Substitutions in a nanobody against excinuclease ABC subunit C

The target is bacterial excinuclease ABC subunit C, possibly a single domain of it: MFHVYLLRSCIHPQMTYIGFTTKDVSKRIAEHNRKLTKTTAPHIPWKVEVVVSFADRKRAEDFEYYLKAGSGYVFAKRHFWSENPGPTKLAK

The starting nanobody, numbered sequentially along its chain, is: QVQLQESGGGLVQAGGSLRLSCAASGRIFSDSLMGWFRQAPGKEREFVAAVYWIDGRTYYADSVKGRFTISRDNAKNTVFLQMNSLKPEDTAVYYCAGVDLGRTSRGSGIWEYWGKGTQVTVSS

Computed backbone of the complex, before any changes:
């Protein structure tokens, strides 16, 4: 399986990251949170918000590219990303 | 299914210290982040500090760096916030919160578990 994953910074919640992996997603997130990826290291820790898994590598790579480009960026903001670090009102 | 319970809040004079505790019931996964938020009346909830559960790495808001220290005790399932050099501006309800970093969650926010809060009041 080929995974496109969407991360949100727990501390800087405006910061997002879109990545691709063939590994277990939770292990890949742990690598990001150990500063093993230069582009994500400044905004650790990261929480995975969305995972989309494909049987076909080309389909996954095309989707990752789409999400990083113009209309795909708008699509992700509209349909994938949450707006808050947590609930704005407390559960009763 | 983690439940969080804060304690240690209270009234303190400016310049004083308090130590908050957050006891977790239930399992905290090794790749979890635990932390503290605070909310003053009429203001939005803001991040204070966080600690990575497995290795103890810490993160702080700029407003509390050098004054607050977060820590955890894995054996006791407990997170602490040592607050020194307290200012009236630190007056707020302090909430413990937690998140499993490697799994998606059900809900509309990043942080998954929340305590009920403990009041900290710093008098001048």
């Amino acid at each position: 399986m080929f995974h496109v994953y969407l991360l949100r910074s727990c501390i800087h919640p405006q910061m997002t990251y879109i990545g691709f992996t063939t590994k277990d997603v939770s292990k890949r997130i742990a690598e990001h949170n150990r500063k093993l990826t230069k582009t994500t290291a400044p905004h650790i820790p990261w929480k995975v918000e969305v995972v989309v898994s494909f049987a076909d590598r080309k389909r996954a790579e095309d989707f990752e590219y789409y999400l990083k480009a113009g209309s795909g960026y708008v699509f992700a903001k509209r349909h994938f990303w949450s707006e808050n670090p947590g609930p704005t009102k407390l559960a009763k | 299914q983690v439940q969080l319970q804060e304690s240690g809040g209270g009234l303190v004079q400016a310049g004083g210290s308090l130590r908050l505790s957050c006891a977790a019931s239930g399992r905290i996964f090794s790749d979890s982040l635990m932390g503290w938020f605070r909310q003053a009346p009429g203001k939005e909830r803001e991040f204070v500090a966080a600690v990575y559960w497995i290795d103890g790495r810490t993160y702080y808001a700029d407003s509390v760096k050098g004054r607050f220290t977060i820590s955890r005790d894995n054996a006791k399932n407990t997170v602490f916030l040592q607050m020194n050099s307290l200012k009236p501006e630190d007056t707020a309800v302090y909430y413990c919160a937690g998140v499993d970093l490697g799994r998606t969650s059900r809900g509309s926010g990043i942080w998954e578990y929340w305590g009920k809060g403990t009041q900290v009041t710093v008098s001048s």

All structures and effects on binding described here are computed predictions, not measurements.

Trial 1 applies V99P+D100N+L101Q+S105G to CDR3, and the variant ranks far worse than the starting design. Originally, the binder's Val99 and Leu101 rest against target Lys47, while the backbones of Asp100 and Leu101 hydrogen bond to Lys47 and Val48 on the target's strand. The variant cannot be placed reliably. Proline may distort this stretch, and glutamine is a polar replacement for a packing leucine, but the causes cannot be separated. The starting design remains the incumbent, the best so far, on which the next trial builds.

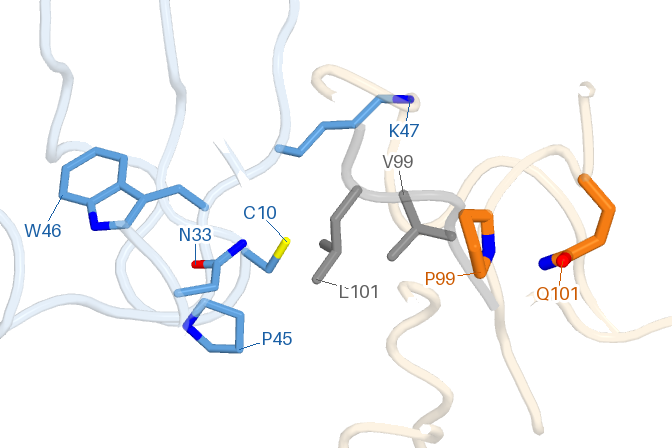
L101Q and V99P are laid onto the earlier pose near target Pro45, Trp46 and Lys47, with old side chains gray, new ones orange and target residues blue. Here and below, any dashes link polar atoms that lie close in one sampled model; a bond that most other predictions lack is treated as absent in the text.

Trial 2, Y59F+V99I+D100T+G109N, is predicted to weaken binding. In the incumbent, Tyr59 of CDR2 lies against target Ile11, Ile44 and Pro45, and Gly109 of CDR3 grazes the loop around target Pro85. The variant's position is uncertain, so no contact explains the result. Added branching at binder positions 99 and 100 might disturb their fit beside target Lys47.

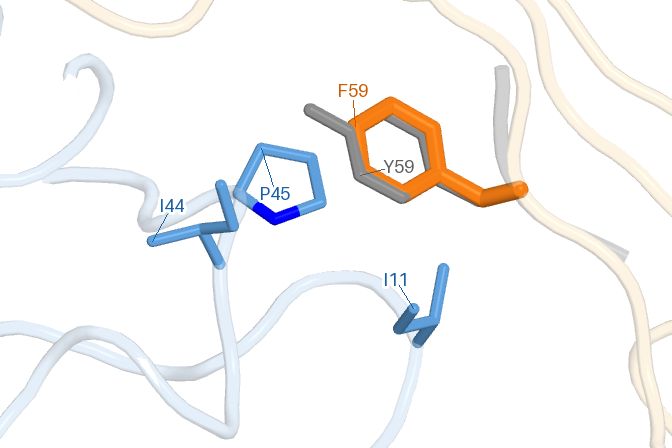
Y59F is shown with target Ile11, Ile44 and Pro45.

In trial 3, R103S+I110T is expected to reduce affinity sharply. The binder's Arg103 hydrogen bonds through its backbone to target Lys47, and Ile110 nestles among target residues including Arg8, Cys10 and Pro13. No dependable binding mode emerges. Threonine is smaller and more polar than isoleucine and plausibly fills that space poorly, though R103S may contribute.

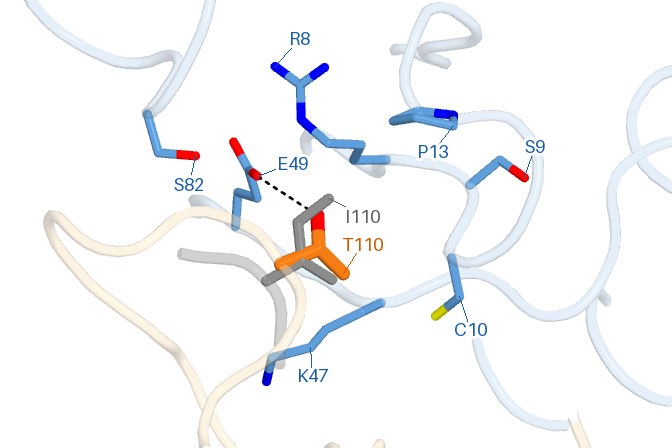
I110T is shown among target Arg8, Cys10, Pro13 and Lys47.

Trial 4 introduces Y59R+S108D and ranks much worse. The binder trades the ring covering target Ile11, Ile44 and Pro45 for a flexible, charged chain, while Ser108, which only brushes target Ser82 and Asn84, becomes acidic. The model cannot settle on a pose. A charge on that nonpolar patch is a likely liability, but it is not tested alone.

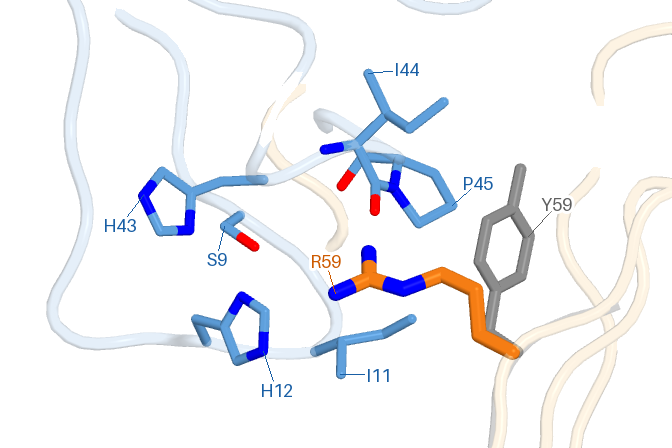
Y59R is laid onto the earlier pose beside target Ile11, Ile44 and Pro45.

Trial 5 makes the single substitution G102Y, which is predicted to strengthen binding. Lacking a side chain, the binder's Gly102 hardly reaches target Ser26 and Val48. Tyrosine extends from CDR3 to the target's helix, lying against Ser26, Ile29 and Ala30 and hydrogen bonding to Asn33. A ring with a polar tip seems well suited to this largely nonpolar surface with an amide at its edge. Elsewhere, binder Ile110 gains contact with target Glu83, and Tyr59 loses target Ile11. This variant becomes the incumbent.

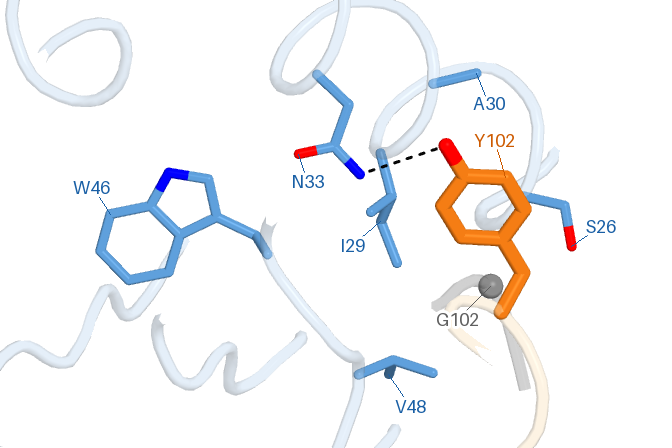
G102Y is shown with target Ser26, Ile29, Ala30 and Asn33.

Trial 6, R103Q+W111M, is predicted to diminish binding greatly. The binder's Trp111 both presses against target Cys10 and hydrogen bonds to its backbone, and methionine has neither the broad ring nor the ring's hydrogen bond donor. Glutamine could in principle keep the backbone bond from binder position 103 to target Lys47, but without a trustworthy pose either substitution may be responsible.

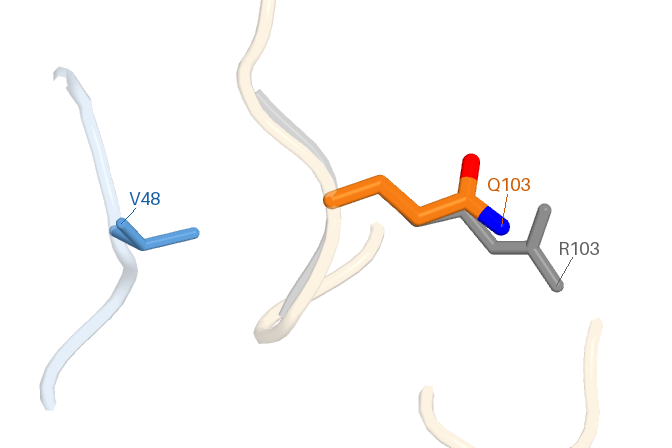
R103Q is shown near target Val48.

With V99R, trial 7 ranks far below the incumbent. The binder's Val99 sits against target Lys47, and arginine leaves the complex without a reliable arrangement. A long, positive side chain beside a lysine probably brings both crowding and repulsion.

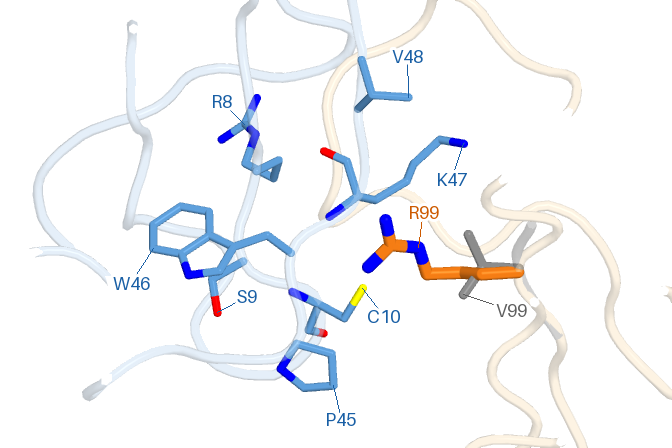
V99R is laid onto the earlier pose near target Arg8, Cys10 and Lys47.

Trial 8 combines Y52D+Y102W and is expected to reduce affinity substantially. In CDR2, Tyr52 leans on target Pro45, whereas aspartate makes no lasting contact. Tryptophan at binder position 102 keeps target Ser26 but shifts toward Val25, Val48 and Val51, giving up Ile29, Ala30 and the bond to Asn33. Binder Leu101 and Thr104 also lose packing, although Tyr59 regains target Ile11. Both the uncovered proline and the displaced ring could matter.

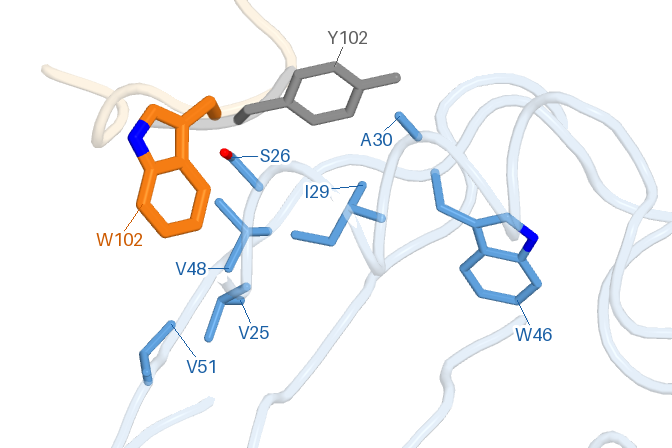
Y102W is shown with target Val25, Ser26, Ile29, Ala30, Val48 and Val51.

Trial 9, Y59F+T104P, is predicted to boost binding. Binder Phe59 keeps target Ile44 and Pro45 and recovers Ile11, consistent with a plain ring suiting a nonpolar patch. In CDR3, Pro104 retains threonine's contact with target Val48 but not Glu49, and it may stiffen the loop. Neither substitution can claim the gain alone, but Y59F, also present in trial 2, is evidently tolerated in this company. Both enter the incumbent.

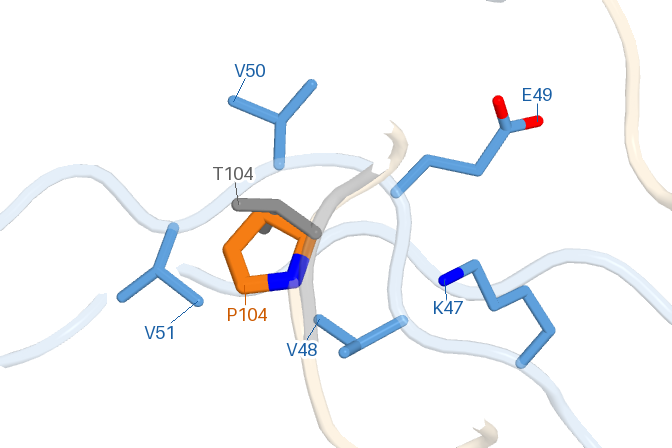
T104P is shown along the target strand from Lys47 to Val51.

In trial 10, L101I+G107E ranks considerably worse. The binder's Leu101 fits against target Pro45 and Lys47 and pairs its backbone with Val48. Isoleucine keeps none of this firmly, perhaps because it branches closer to the backbone. Glu107 finds no stable partner where glycine skimmed target Ser82, and binder Ile110 loses target Glu83.

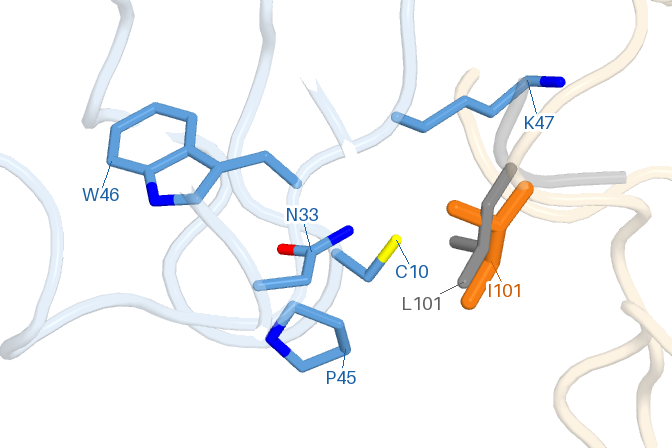
L101I is shown beside target Pro45, Trp46 and Lys47.

Trial 11 tries L101V+G109L, which is predicted to weaken binding markedly. Binder Val101 preserves contact with target Lys47 and the backbone bond to Val48, but the shorter side chain misses Pro45. Leu109 loses glycine's faint touch on target Ser82 and Glu83, and binder Ile110 again leaves Glu83. Leucine's reach at position 101 may matter, though this trial and the previous one each also remove a glycine that could shape CDR3.

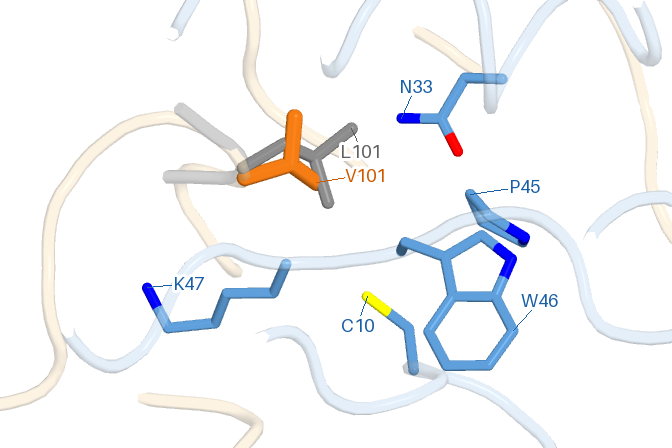
L101V is shown with target Pro45, Trp46 and Lys47.

Trial 12 tests S105N by itself, and it ranks worse. The binder's Ser105 only skirts target Lys47, Val48 and Glu49, while asparagine forms a hydrogen bond to Lys47. The contacts do not explain the decline, and an added hydrogen bond clearly need not improve a design.

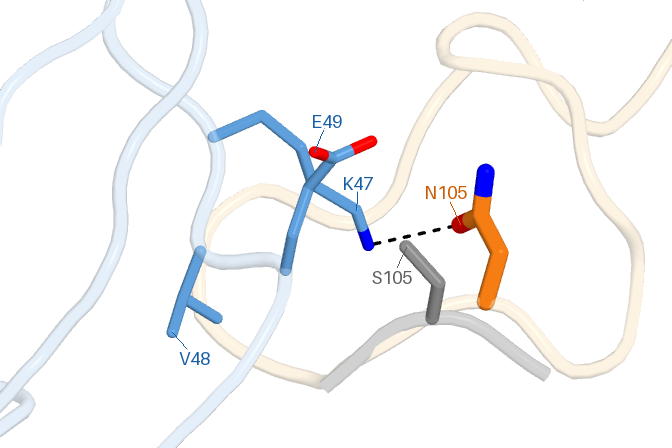
S105N is shown near target Lys47, Val48 and Glu49.

The substitution in trial 13, V99L, is expected to reduce affinity. Binder Leu99 keeps target Lys47 and reaches Cys10, but its neighbors rearrange. Trp111 stops packing against target Cys10, Leu101 loses Lys47, and Ile110 exchanges Glu83 for Lys47. The larger residue seems to compete for space that others already use well.

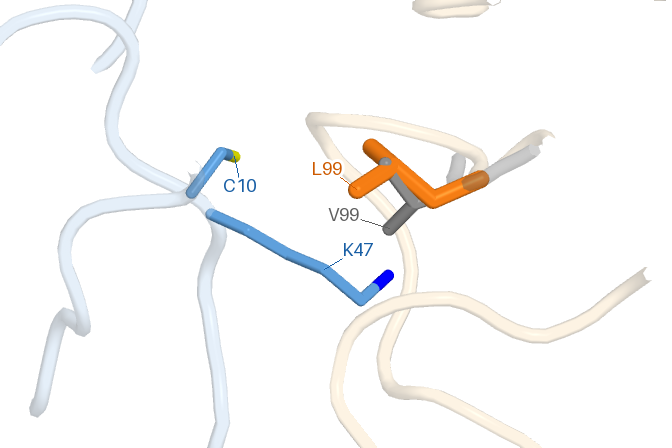
V99L is shown with target Cys10 and Lys47.

Trial 14 brings together L33I+V99Y+L101V+S108V and ranks far worse. It alters the binder's Leu33, in CDR1, which lies against target Cys10 and Pro45, along with Val99 and Leu101 beside target Lys47 and the peripheral Ser108. No credible pose results. A bulky Tyr99 would fit the crowding inferred earlier, but the other substitutions may share the blame.

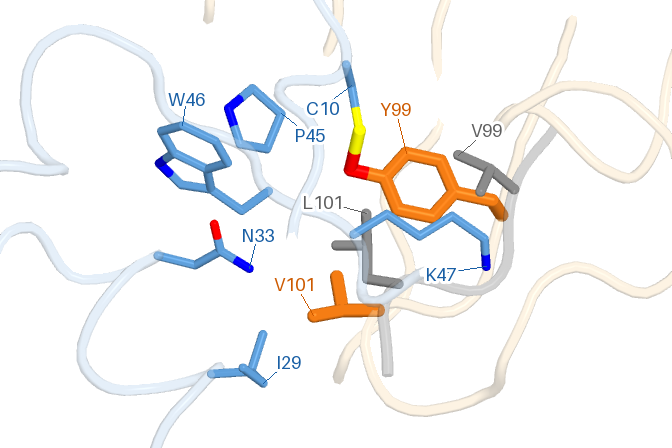
L101V and V99Y are shown near target Cys10, Pro45 and Lys47.

For trial 15, F59Y+S108R, the prediction is greatly diminished binding. Restoring the hydroxyl at binder position 59 keeps target Ile44 and Pro45 but loses Ile11. Arg108 merely brushes target Ser82 and Asn84, and binder Ile110 shifts from Glu83 to Lys47. The result agrees with a preference for phenylalanine, although arginine could account for much of the drop.

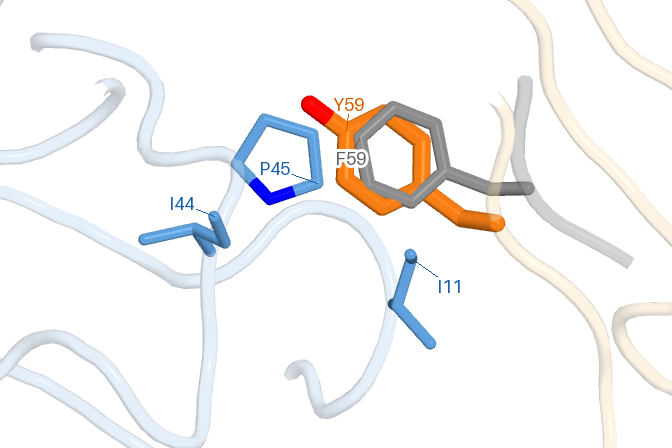
F59Y is shown against target Ile11, Ile44 and Pro45.

Trial 16, R57K+S108L+G109R+W111M, ranks much worse. In the incumbent, Arg57 of CDR2 hydrogen bonds to the backbone of target Asn33, and Trp111 to that of Cys10. The variant changes both donors and adds bulk near target Ser82 and Glu83. Its placement is too uncertain to show which change matters.

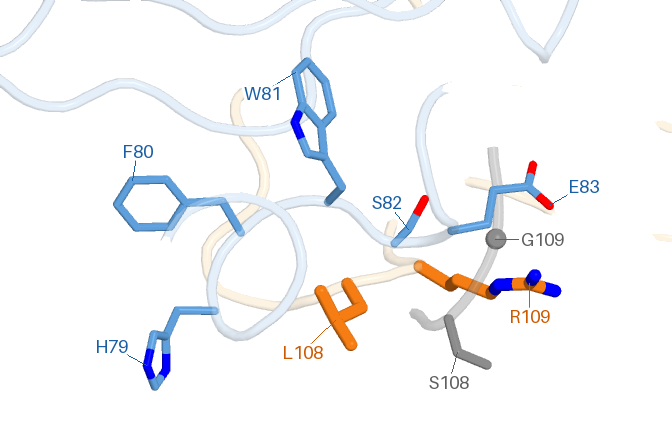
G109R and S108L are shown near target Trp81, Ser82 and Glu83.

In trial 17, L33Y is predicted to weaken binding severely. The binder's Leu33 fits against target Cys10 and Pro45, and with tyrosine the model finds no convincing complex. The rigid ring is probably too large for this spot.

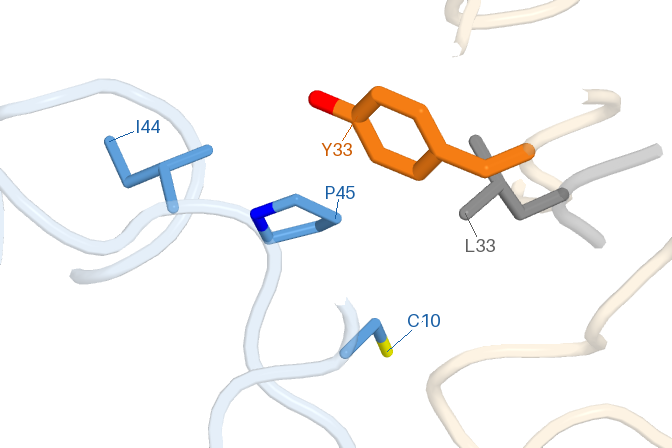
L33Y is shown with target Cys10, Ile44 and Pro45.

Trial 18 applies Y52L+S105N+R106S+S108P and is expected to enhance affinity. Binder Leu52 keeps the contact with target Pro45 that aspartate lost in trial 8. Asn105 hydrogen bonds to target Lys47, binder Pro104 now reaches Glu49, and binder Glu112 loses its salt bridge to Lys47. Position 106 has no lasting target contact before or after, and Pro108 has none either, so any benefit there may come through loop shape or charge. Because S105N alone ranked worse, the gain presumably depends on its companions. All four are kept.

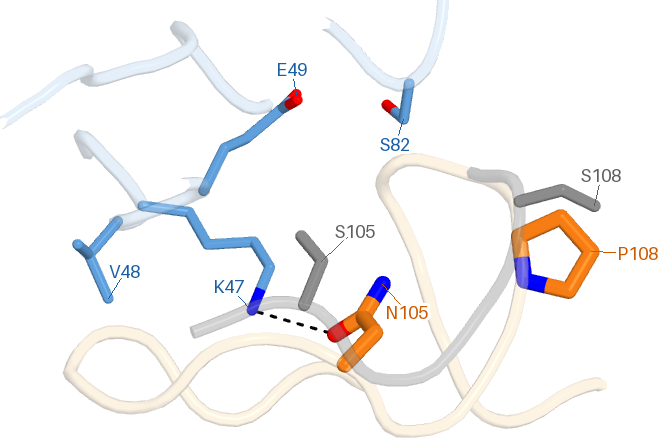
S105N and S108P are shown with target Lys47, Val48, Glu49 and Ser82.

The best design overall carries Y52L+Y59F+G102Y+T104P+S105N+R106S+S108P. It ranks far better than the start, with moderate confidence in its predicted interface, and its sequence is: QVQLQESGGGLVQAGGSLRLSCAASGRIFSDSLMGWFRQAPGKEREFVAAVLWIDGRTFYADSVKGRFTISRDNAKNTVFLQMNSLKPEDTAVYYCAGVDLYRPNSGPGIWEYWGKGTQVTVSS

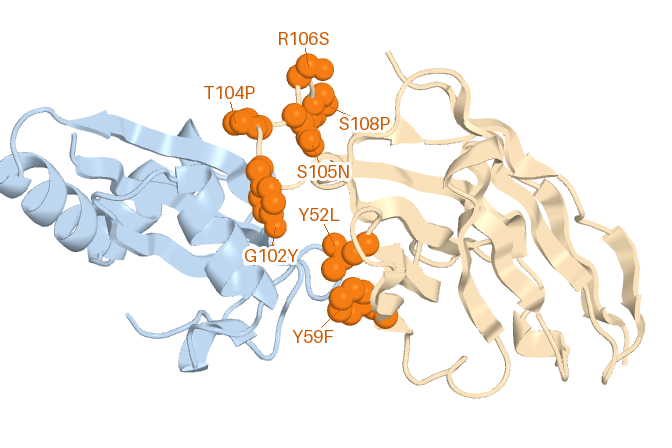
The final complex is shown with the target pale blue, the binder pale orange and the side chains that differ from the start as orange spheres.

Against this target, the predictions favor a CDR3 that follows the strand at Lys47 and Val48, held by backbone hydrogen bonds from binder positions 100, 101 and 103, with a compact valine at 99 and leucine at 101. They favor tyrosine at 102 to cover the target's helix and bond to Asn33, the one gain traced to a single substitution. The target's Cys10, Ile11, Ile44 and Pro45 appear to want closely fitted hydrophobic partners, supplied by the binder's Leu33, Phe47, Leu52, Phe59 and Trp111. The best design also keeps Ile110 against target Arg8, Pro13 and Glu83, and Arg57 bonded to the backbone of Asn33. Prolines at binder positions 104 and 108 and asparagine at 105 are favored only as parts of combinations.

The predictions most clearly disfavor larger side chains at binder positions 33 and 99. With less certainty, since these changes came in groups, they also disfavor charge at 52 and 59, bulky or charged residues at 107 to 109, and replacing Leu101, Ile110 or Trp111.